The target is the TfoX N-terminal domain-containing protein from Bythopirellula, numbered sequentially: MFGGVCFMANGNMCVGAWKGSLVVRLARKKHDETQSETHVRPMDITGKVMRGWALVESAGIKSGSVLKSWVHRAAKFAELLPAK
The starting binder is a nanobody, also numbered sequentially along the chain shown: QVQLVESGGGLVQAGGSLRLSCGASGTSYGFIEMGWYRQASGKQRELVASINFLNIPYYADSVKGRFTISRDNAKNTVYLQMNSLKPEDTAVYYCKAEQQGDEEDIDYWGQGTQVTVSS

Backbone model:
């Protein structure tokens, strides 16, 4: 199995799937606020916490409307990033 | 200090293959993305392939189906397997790695390795 599944915006990763969780990229400034939300865990696969990035556990995306909300938030942030 | 060192370049005949490697040192942390750019004489540097921390690759149209990017996170190393090489692939190939910094992401670049494809 090569790679995971993710959605890119202008060359920047927007959302992805990792071990049953949703990976989202959001604003660094909102990191602590996002981490306080239910079912949200830090993304630290690089060996340190990646500020702005979040893992949303499967329990936190059981609802299609909640999943769509996470994807919408990530897409809005991705529009602010420089194209690659 | 993070340093990127490329290897594997050289002279090869058209239709041949080369494997580029790029190792990162000076950090125990992984990278958000690693990739390869190339610059032919008199041309702009262009993205060839990249691979993110979820192991999802991206390829420029000109190399799709011929080049394969992969990474070894335990070694902080990225590879570019180049098959079916053409003279237009001749360029200096640069490794790039992106790591999260405190305020912004930090791009690191290697010194480059020459790839020359003769007809």

No laboratory measurement stands behind what follows: the structures are computed, and each effect is called from how well a structure prediction model rates the interface.

What happens when the starting design takes Y29K/N55I, one mutation in CDR1 and one in CDR2? The pair ranks worse than the starting design, which remains the current lead. Binder Y29 lies against target G47 and K48, whereas K29 comes close to target R28, a residue of the same charge. Binder N55 has no steady target contact, and neither does I55. In CDR3, D105 loses its salt bridge with target R28, and the backbone H-bonds from Q100 to K48 and from G101 to R28 disappear. Repulsion between K29 and R28 may contribute, but the two mutations are not separated.

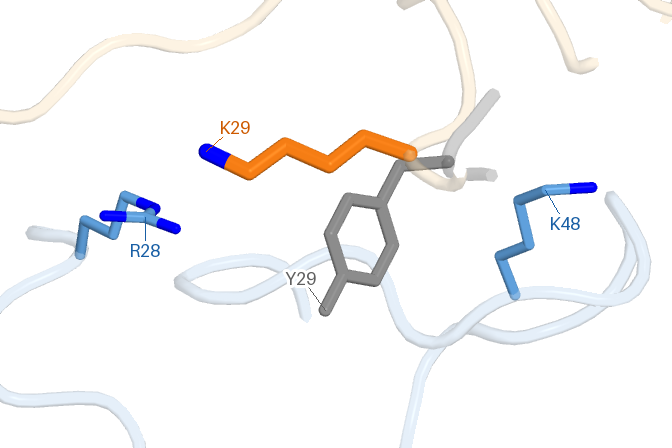
Close-up of Y29K, with the old binder laid onto the new pose: old side chain gray, new one orange, target residues R28 and K48 blue. Throughout, dashed lines are the polar contacts of just the one model drawn; the discussion ignores those that don't recur across predictions.

Can the CDR2 aromatic F53 be exchanged for a lysine, as F53K? This mutation is predicted to destabilize the complex strongly, so the starting design is still the current lead. F53 sits among target M13, M43, I45, M50 and W53, a largely greasy group of side chains. K53 is not placed with any confidence, so its new contacts cannot be read. A likely reason is that a charged, flexible chain is a poor replacement for an aromatic ring in such oily surroundings.

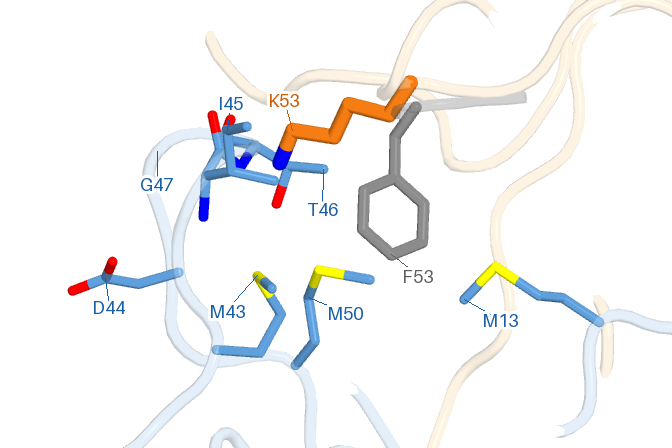
Close-up of F53K, with the variant laid onto the earlier design's pose and target residues M13, M43, D44, I45, T46, G47 and M50 drawn.

Does the sign of the charge at CDR3 position 103 matter, as tested by E103R? By the model, hardly: the variant is about as likely to bind as the current lead, and the starting design is kept. Both E103 and R103 only graze target R28. On charge alone, glutamate should suit that arginine better, but the side chain probably touches it too little for the difference to count.

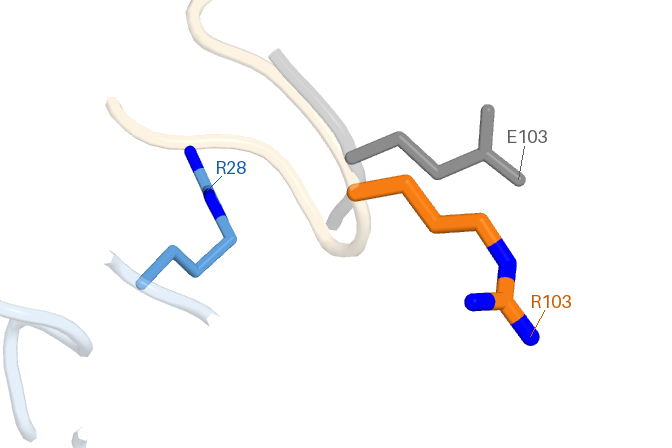
Close-up of E103R, with target residue R28 drawn.

What does the pair I56V/E104R do, trimming a CDR2 side chain and reversing a charge in CDR3? The modelled interface deteriorates, and the starting design stays the current lead. I56 rests on target G4, V5 and C6, while V56 has no reliable placement. E104 makes only marginal contact with target R28, and R104 is not confidently placed either. Bringing a second positive charge towards R28 may hurt, though the model doesn't show which mutation is responsible.

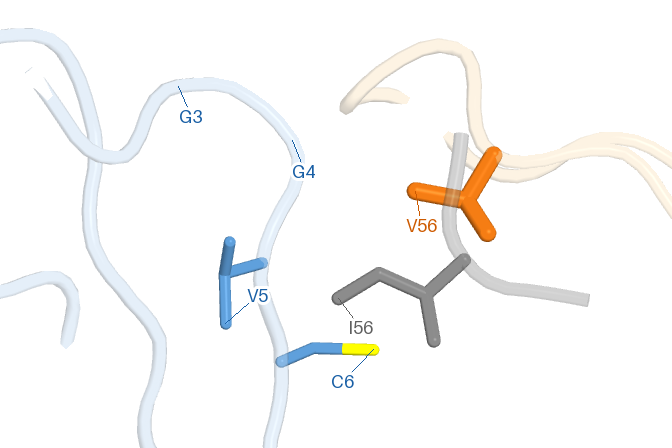
Close-up of I56V, with target residues G3, G4, V5 and C6 drawn.

Does adding a hydroxyl to the CDR1 aromatic at position 31, as F31Y, change anything? The variant ranks level with the current lead, so the starting design is retained. F31 and Y31 alike lie at the edge of the interface, with only slight contact to target T46. Binder F53 gains a contact with T46, without a visible benefit. The small effect is plausible for a side chain that has so little to do with the target.

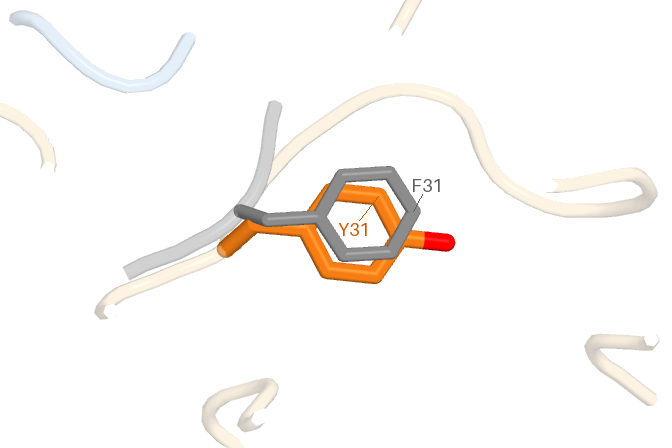
Close-up of F31Y, with no target residue close enough to be drawn.

What if the CDR1 glycine at position 30 becomes a large, charged residue, G30R? The prediction is essentially unchanged, and the starting design remains the current lead. The backbone-backbone H-bond between position 30 and target T46 survives, and the new R30 side chain also lies against T46. Around it, contacts are traded: I32 reaches M50, F53 reaches T46 and Q100 forms an H-bond to R28, while F53 lets go of M13, I56 of V5, and Q100 no longer lies against R28. These gains and losses may roughly cancel.

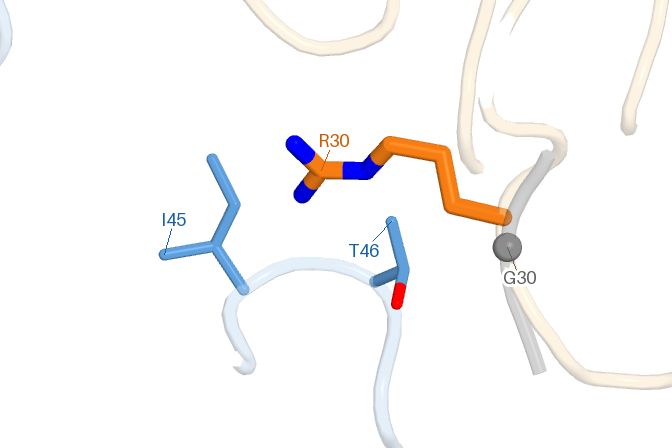
Close-up of G30R, with target residues I45 and T46 drawn.

How does the design respond to I56F/G101T, which puts an aromatic in CDR2 and a small polar side chain in CDR3? It ranks better, and I56F/G101T becomes the current lead. F56 touches target C6 but gives up the contacts I56 had with G4 and V5. T101 keeps the backbone H-bond to target R28 that G101 had. Next to it, D102 gains a salt bridge with target K48 and contact with R51, while Q100 loses its backbone H-bond to K48. The new salt bridge may help, but credit can't be divided between the two mutations.

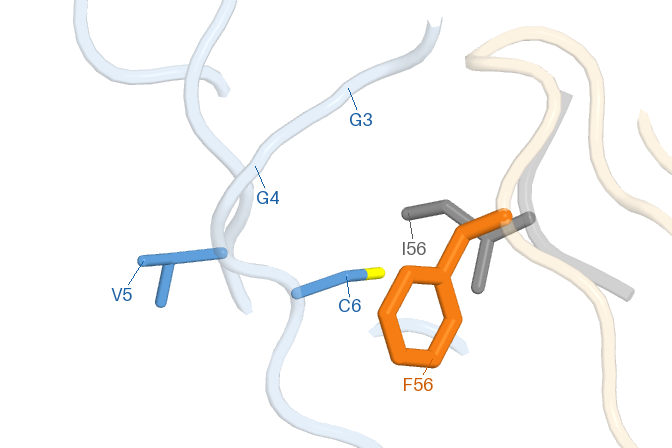
Close-up of I56F, with target residues G3, G4, V5 and C6 drawn.

Would an acid in CDR1 and a smaller side chain in CDR2, Y29E/F56V, suit the target? This pair is less likely to bind, by the model, and the current lead does not change. E29 still touches target K48 but loses G47. V56 keeps C6 and adds G4. On paper, an acid beside a lysine and an extra contact both look favorable, so the listed contacts do not explain the drop.

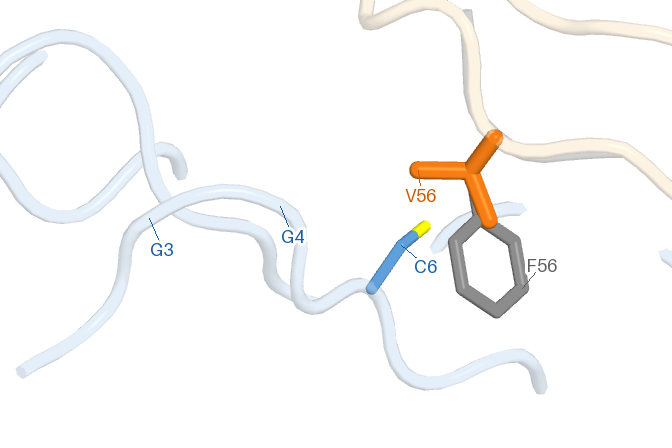
Close-up of F56V, with target residues G3, G4 and C6 drawn.

What follows when a CDR3 acid gives way to an aromatic ring, as D102F? The single mutation is predicted to stabilize the complex, and it is carried forward in the new current lead. D102 has a salt bridge with target K48, contact with R51 and a backbone H-bond to R28. F102 gives up the salt bridge but keeps the H-bond and the R51 contact, lies against H31, and adds a backbone-backbone H-bond with V49. Binder F53 loses contact with M13, M43 and M50, yet the balance is favorable. The broad ring is probably a better match for H31 and R51 than the short acid.

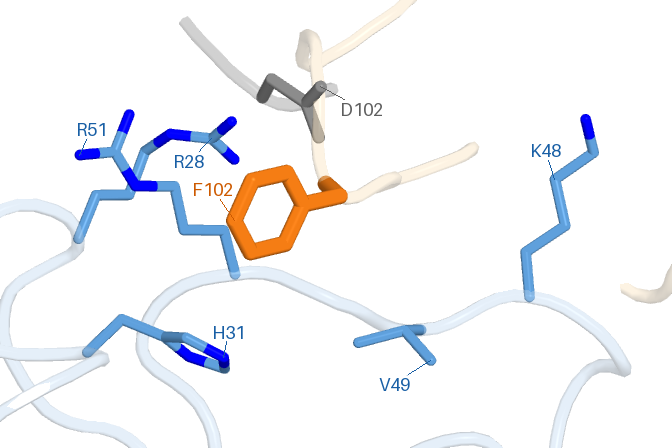
Close-up of D102F, with target residues R28, H31, K48, V49 and R51 drawn.

Is there room for a much bigger side chain next door, as T101W? The variant ranks far lower, and the current lead stands. T101 contributes a backbone H-bond to target R28 and a backbone-backbone H-bond with R51. W101 loses both and instead lies against K48, while F53 loses T46. The bulk of tryptophan probably does not fit with the loop position that makes those H-bonds.

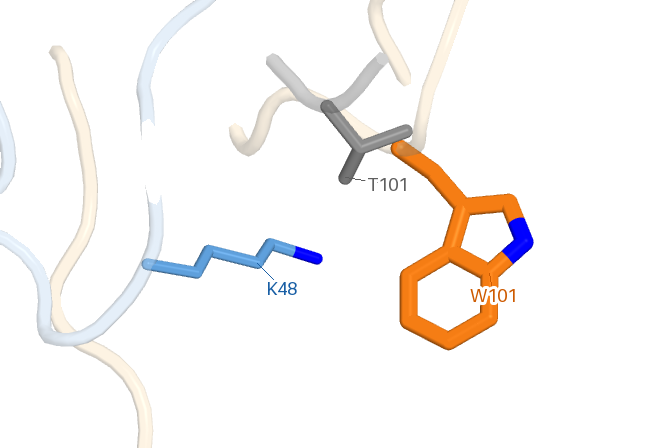
Close-up of T101W, with the old binder laid onto the new pose and target residue K48 drawn.

What does the four-part change G30I/I32Y/E33N/F102D do, spanning CDR1 and CDR3? The complex is predicted to be strongly destabilized, and the current lead is kept. I30 preserves the backbone-backbone H-bond with target T46 and adds side-chain contact there, and Y32 still meets M50 and W53. The visible losses are elsewhere: N33 no longer has the salt bridge E33 makes with K84, and D102 gives up H31, R51 and the H-bond with V49. Losing the charge pair and the aromatic ring may both matter, but their shares are unknown.

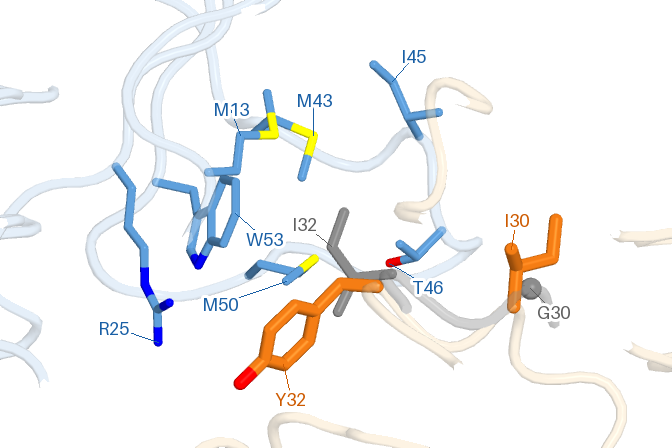
Close-up of I32Y and G30I, with target residues M13, R25, M43, I45, T46, M50 and W53 drawn.

And Y29T/L54R/Q100L/F102E, which alters all three CDRs at once? It ranks far worse, leaving the current lead in place. Y29 touches G47 and K48; L54 rests on M13, G16 and W18; Q100 contacts M50 and W53 and forms an H-bond to W53; F102 covers H31 and R51. None of the four replacements is placed confidently. A charged arginine for a greasy leucine is a likely liability, though no single mutation can be blamed.

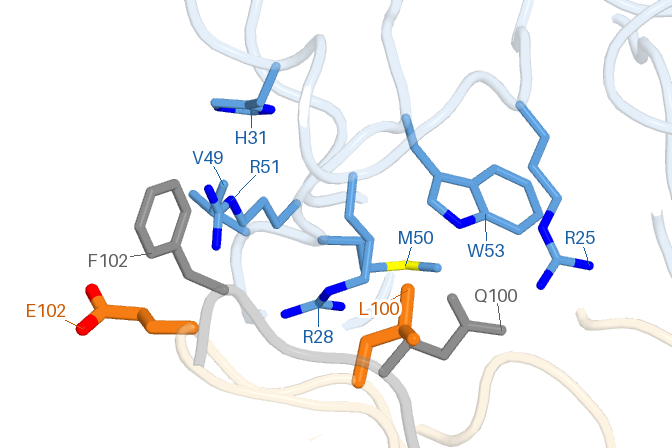
Close-up of Q100L and F102E, with the variant laid onto the earlier design's pose and target residues R25, R28, H31, V49, M50, R51 and W53 drawn.

How does G30I/I32K/F56S/D105E fare, with two mutations in CDR1 and one each in CDR2 and CDR3? The modelled interface improves, and all four mutations enter the current lead. I30 keeps its H-bond with target T46 and adds side-chain contact. K32 still lies along M50 and W53, despite the like charges of R25 and K84 nearby. S56 retains C6 but loses G4 and V5, and E105 keeps the salt bridge with R28 while also lying against it. F53 regains M13, M43 and W53, which may help, but the gain belongs to the group.

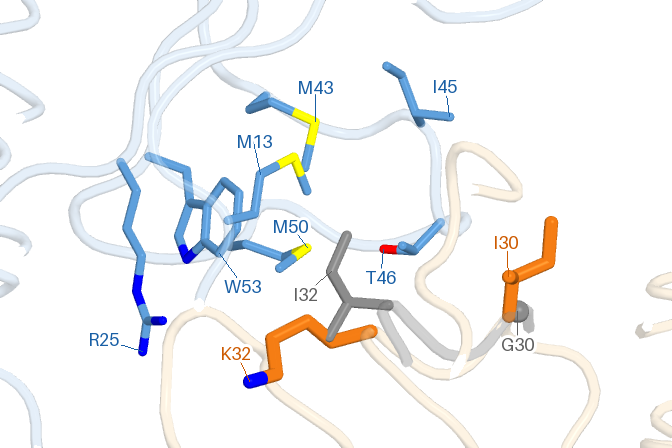
Close-up of I32K and G30I, with target residues M13, R25, M43, I45, T46, M50 and W53 drawn.

Does a new negative charge in CDR3, Q99E, make a difference? It ranks about the same, so the current lead keeps Q99. Neither Q99 nor E99 has a steady contact with the target, which probably explains why the charge counts for so little.

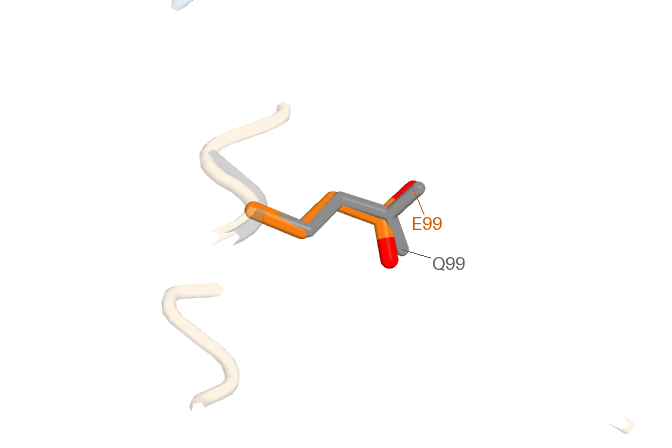
Close-up of Q99E, with no target residue close enough to be drawn.

What is the effect of restoring the original CDR1 isoleucine, K32I, on its own? The variant ranks lower, and the current lead keeps K32. I32 escapes the like charges of target R25 and K84 and still touches M50 and W53, so charge alone would predict the opposite result. What disappears is contact between F53 and W53, and between Y58 and M8. Those losses may be part of the reason, but the contacts do not settle why lysine is preferred.

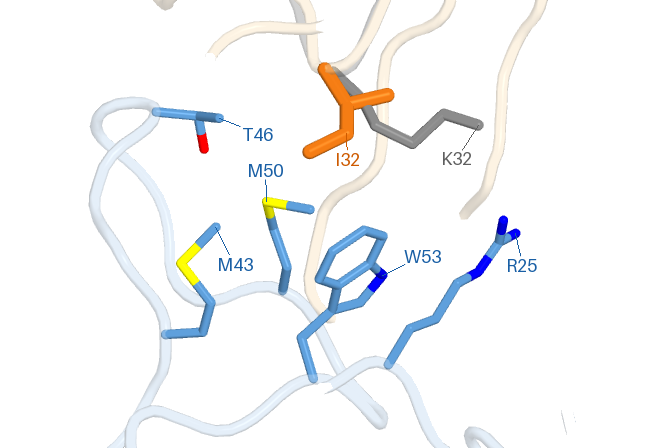
Close-up of K32I, with target residues R25, M43, T46, M50 and W53 drawn.

Does the length of the acid at CDR3 position 105 matter when Q99E/E105D are made together? The pair is predicted to bind about as well as the current lead, which is unchanged. D105 keeps the salt bridge with target R28 but not the extra contact E105 has along it, and E99 just grazes K48. Since Q99E alone is also neutral, the shorter acid seems to cost little, presumably because the charge pairing remains.

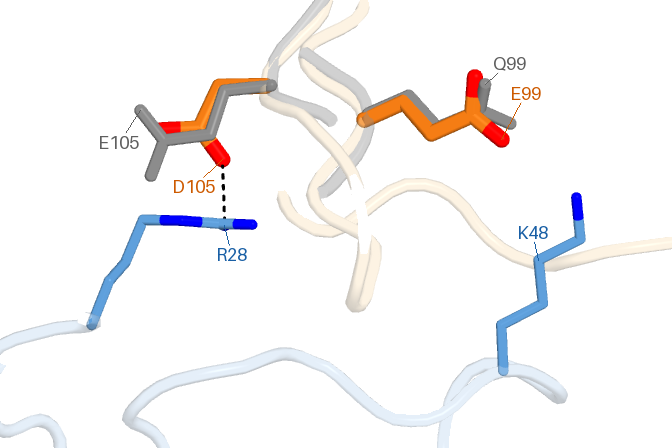
Close-up of E105D and Q99E, with target residues R28 and K48 drawn.

Which design is the best overall? It is the current lead carrying G30I/I32K/I56S/G101T/D102F/D105E relative to the start, and it ranks far better than the starting design, with a confidently predicted interface: QVQLVESGGGLVQAGGSLRLSCGASGTSYIFKEMGWYRQASGKQRELVASINFLNSPYYADSVKGRFTISRDNAKNTVYLQMNSLKPEDTAVYYCKAEQQTFEEEIDYWGQGTQVTVSS

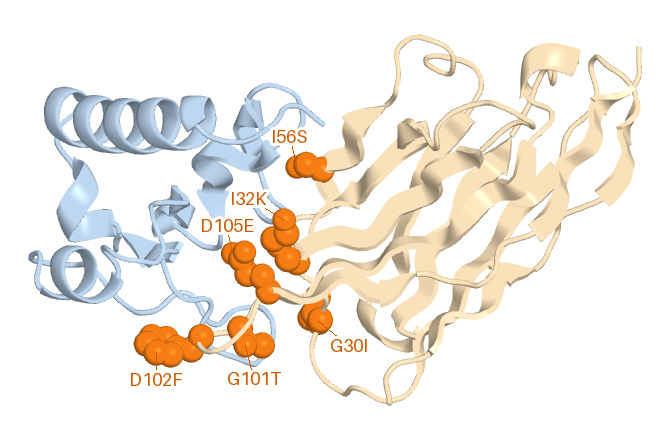
The whole final complex, target pale blue and binder pale orange, with the side chains that differ from the start as orange spheres.

So what does this target want from a binder? The predictions favor a greasy CDR2 centre. F53 fills the area formed by target M13, M43, I45, M50 and W53, and lysine there is strongly disfavored. L54 lies beside M13, G16, W18 and V23; arginine was tried there only within a poor group of four, so a greasy side chain is the sensible choice, not a proven need.

In CDR3, position 102 favors an aromatic: phenylalanine against H31 and R51 outranks aspartate in a direct comparison. Position 101 should stay small, since tryptophan is costly there, while threonine keeps the backbone H-bond to R28. Position 105 wants an acid to pair with R28, and either length appears to serve. Q100, with its H-bond to W53, is worth keeping, though its replacement was never tested alone.

In CDR1, lysine at 32 outranks isoleucine even near R25 and K84, a reminder that simple charge counting can mislead. E33, like E98 in CDR3, forms a salt bridge with K84, and keeping both acids is prudent. Y29 is best left aromatic, because lysine, glutamate and threonine all appeared in weaker combinations, though never alone. Position 30 tolerates arginine, and isoleucine appears in both a good and a poor group, so its own value is open. The same doubt covers position 56, where serine and phenylalanine came with gains and valine with losses, always alongside other mutations.

Finally, changes at 31, 99 and 103, where contact is slight or absent, are expected to do little. The predictions favor spending effort on the greasy centre, the aromatic at 102 and the acids facing R28 and K84.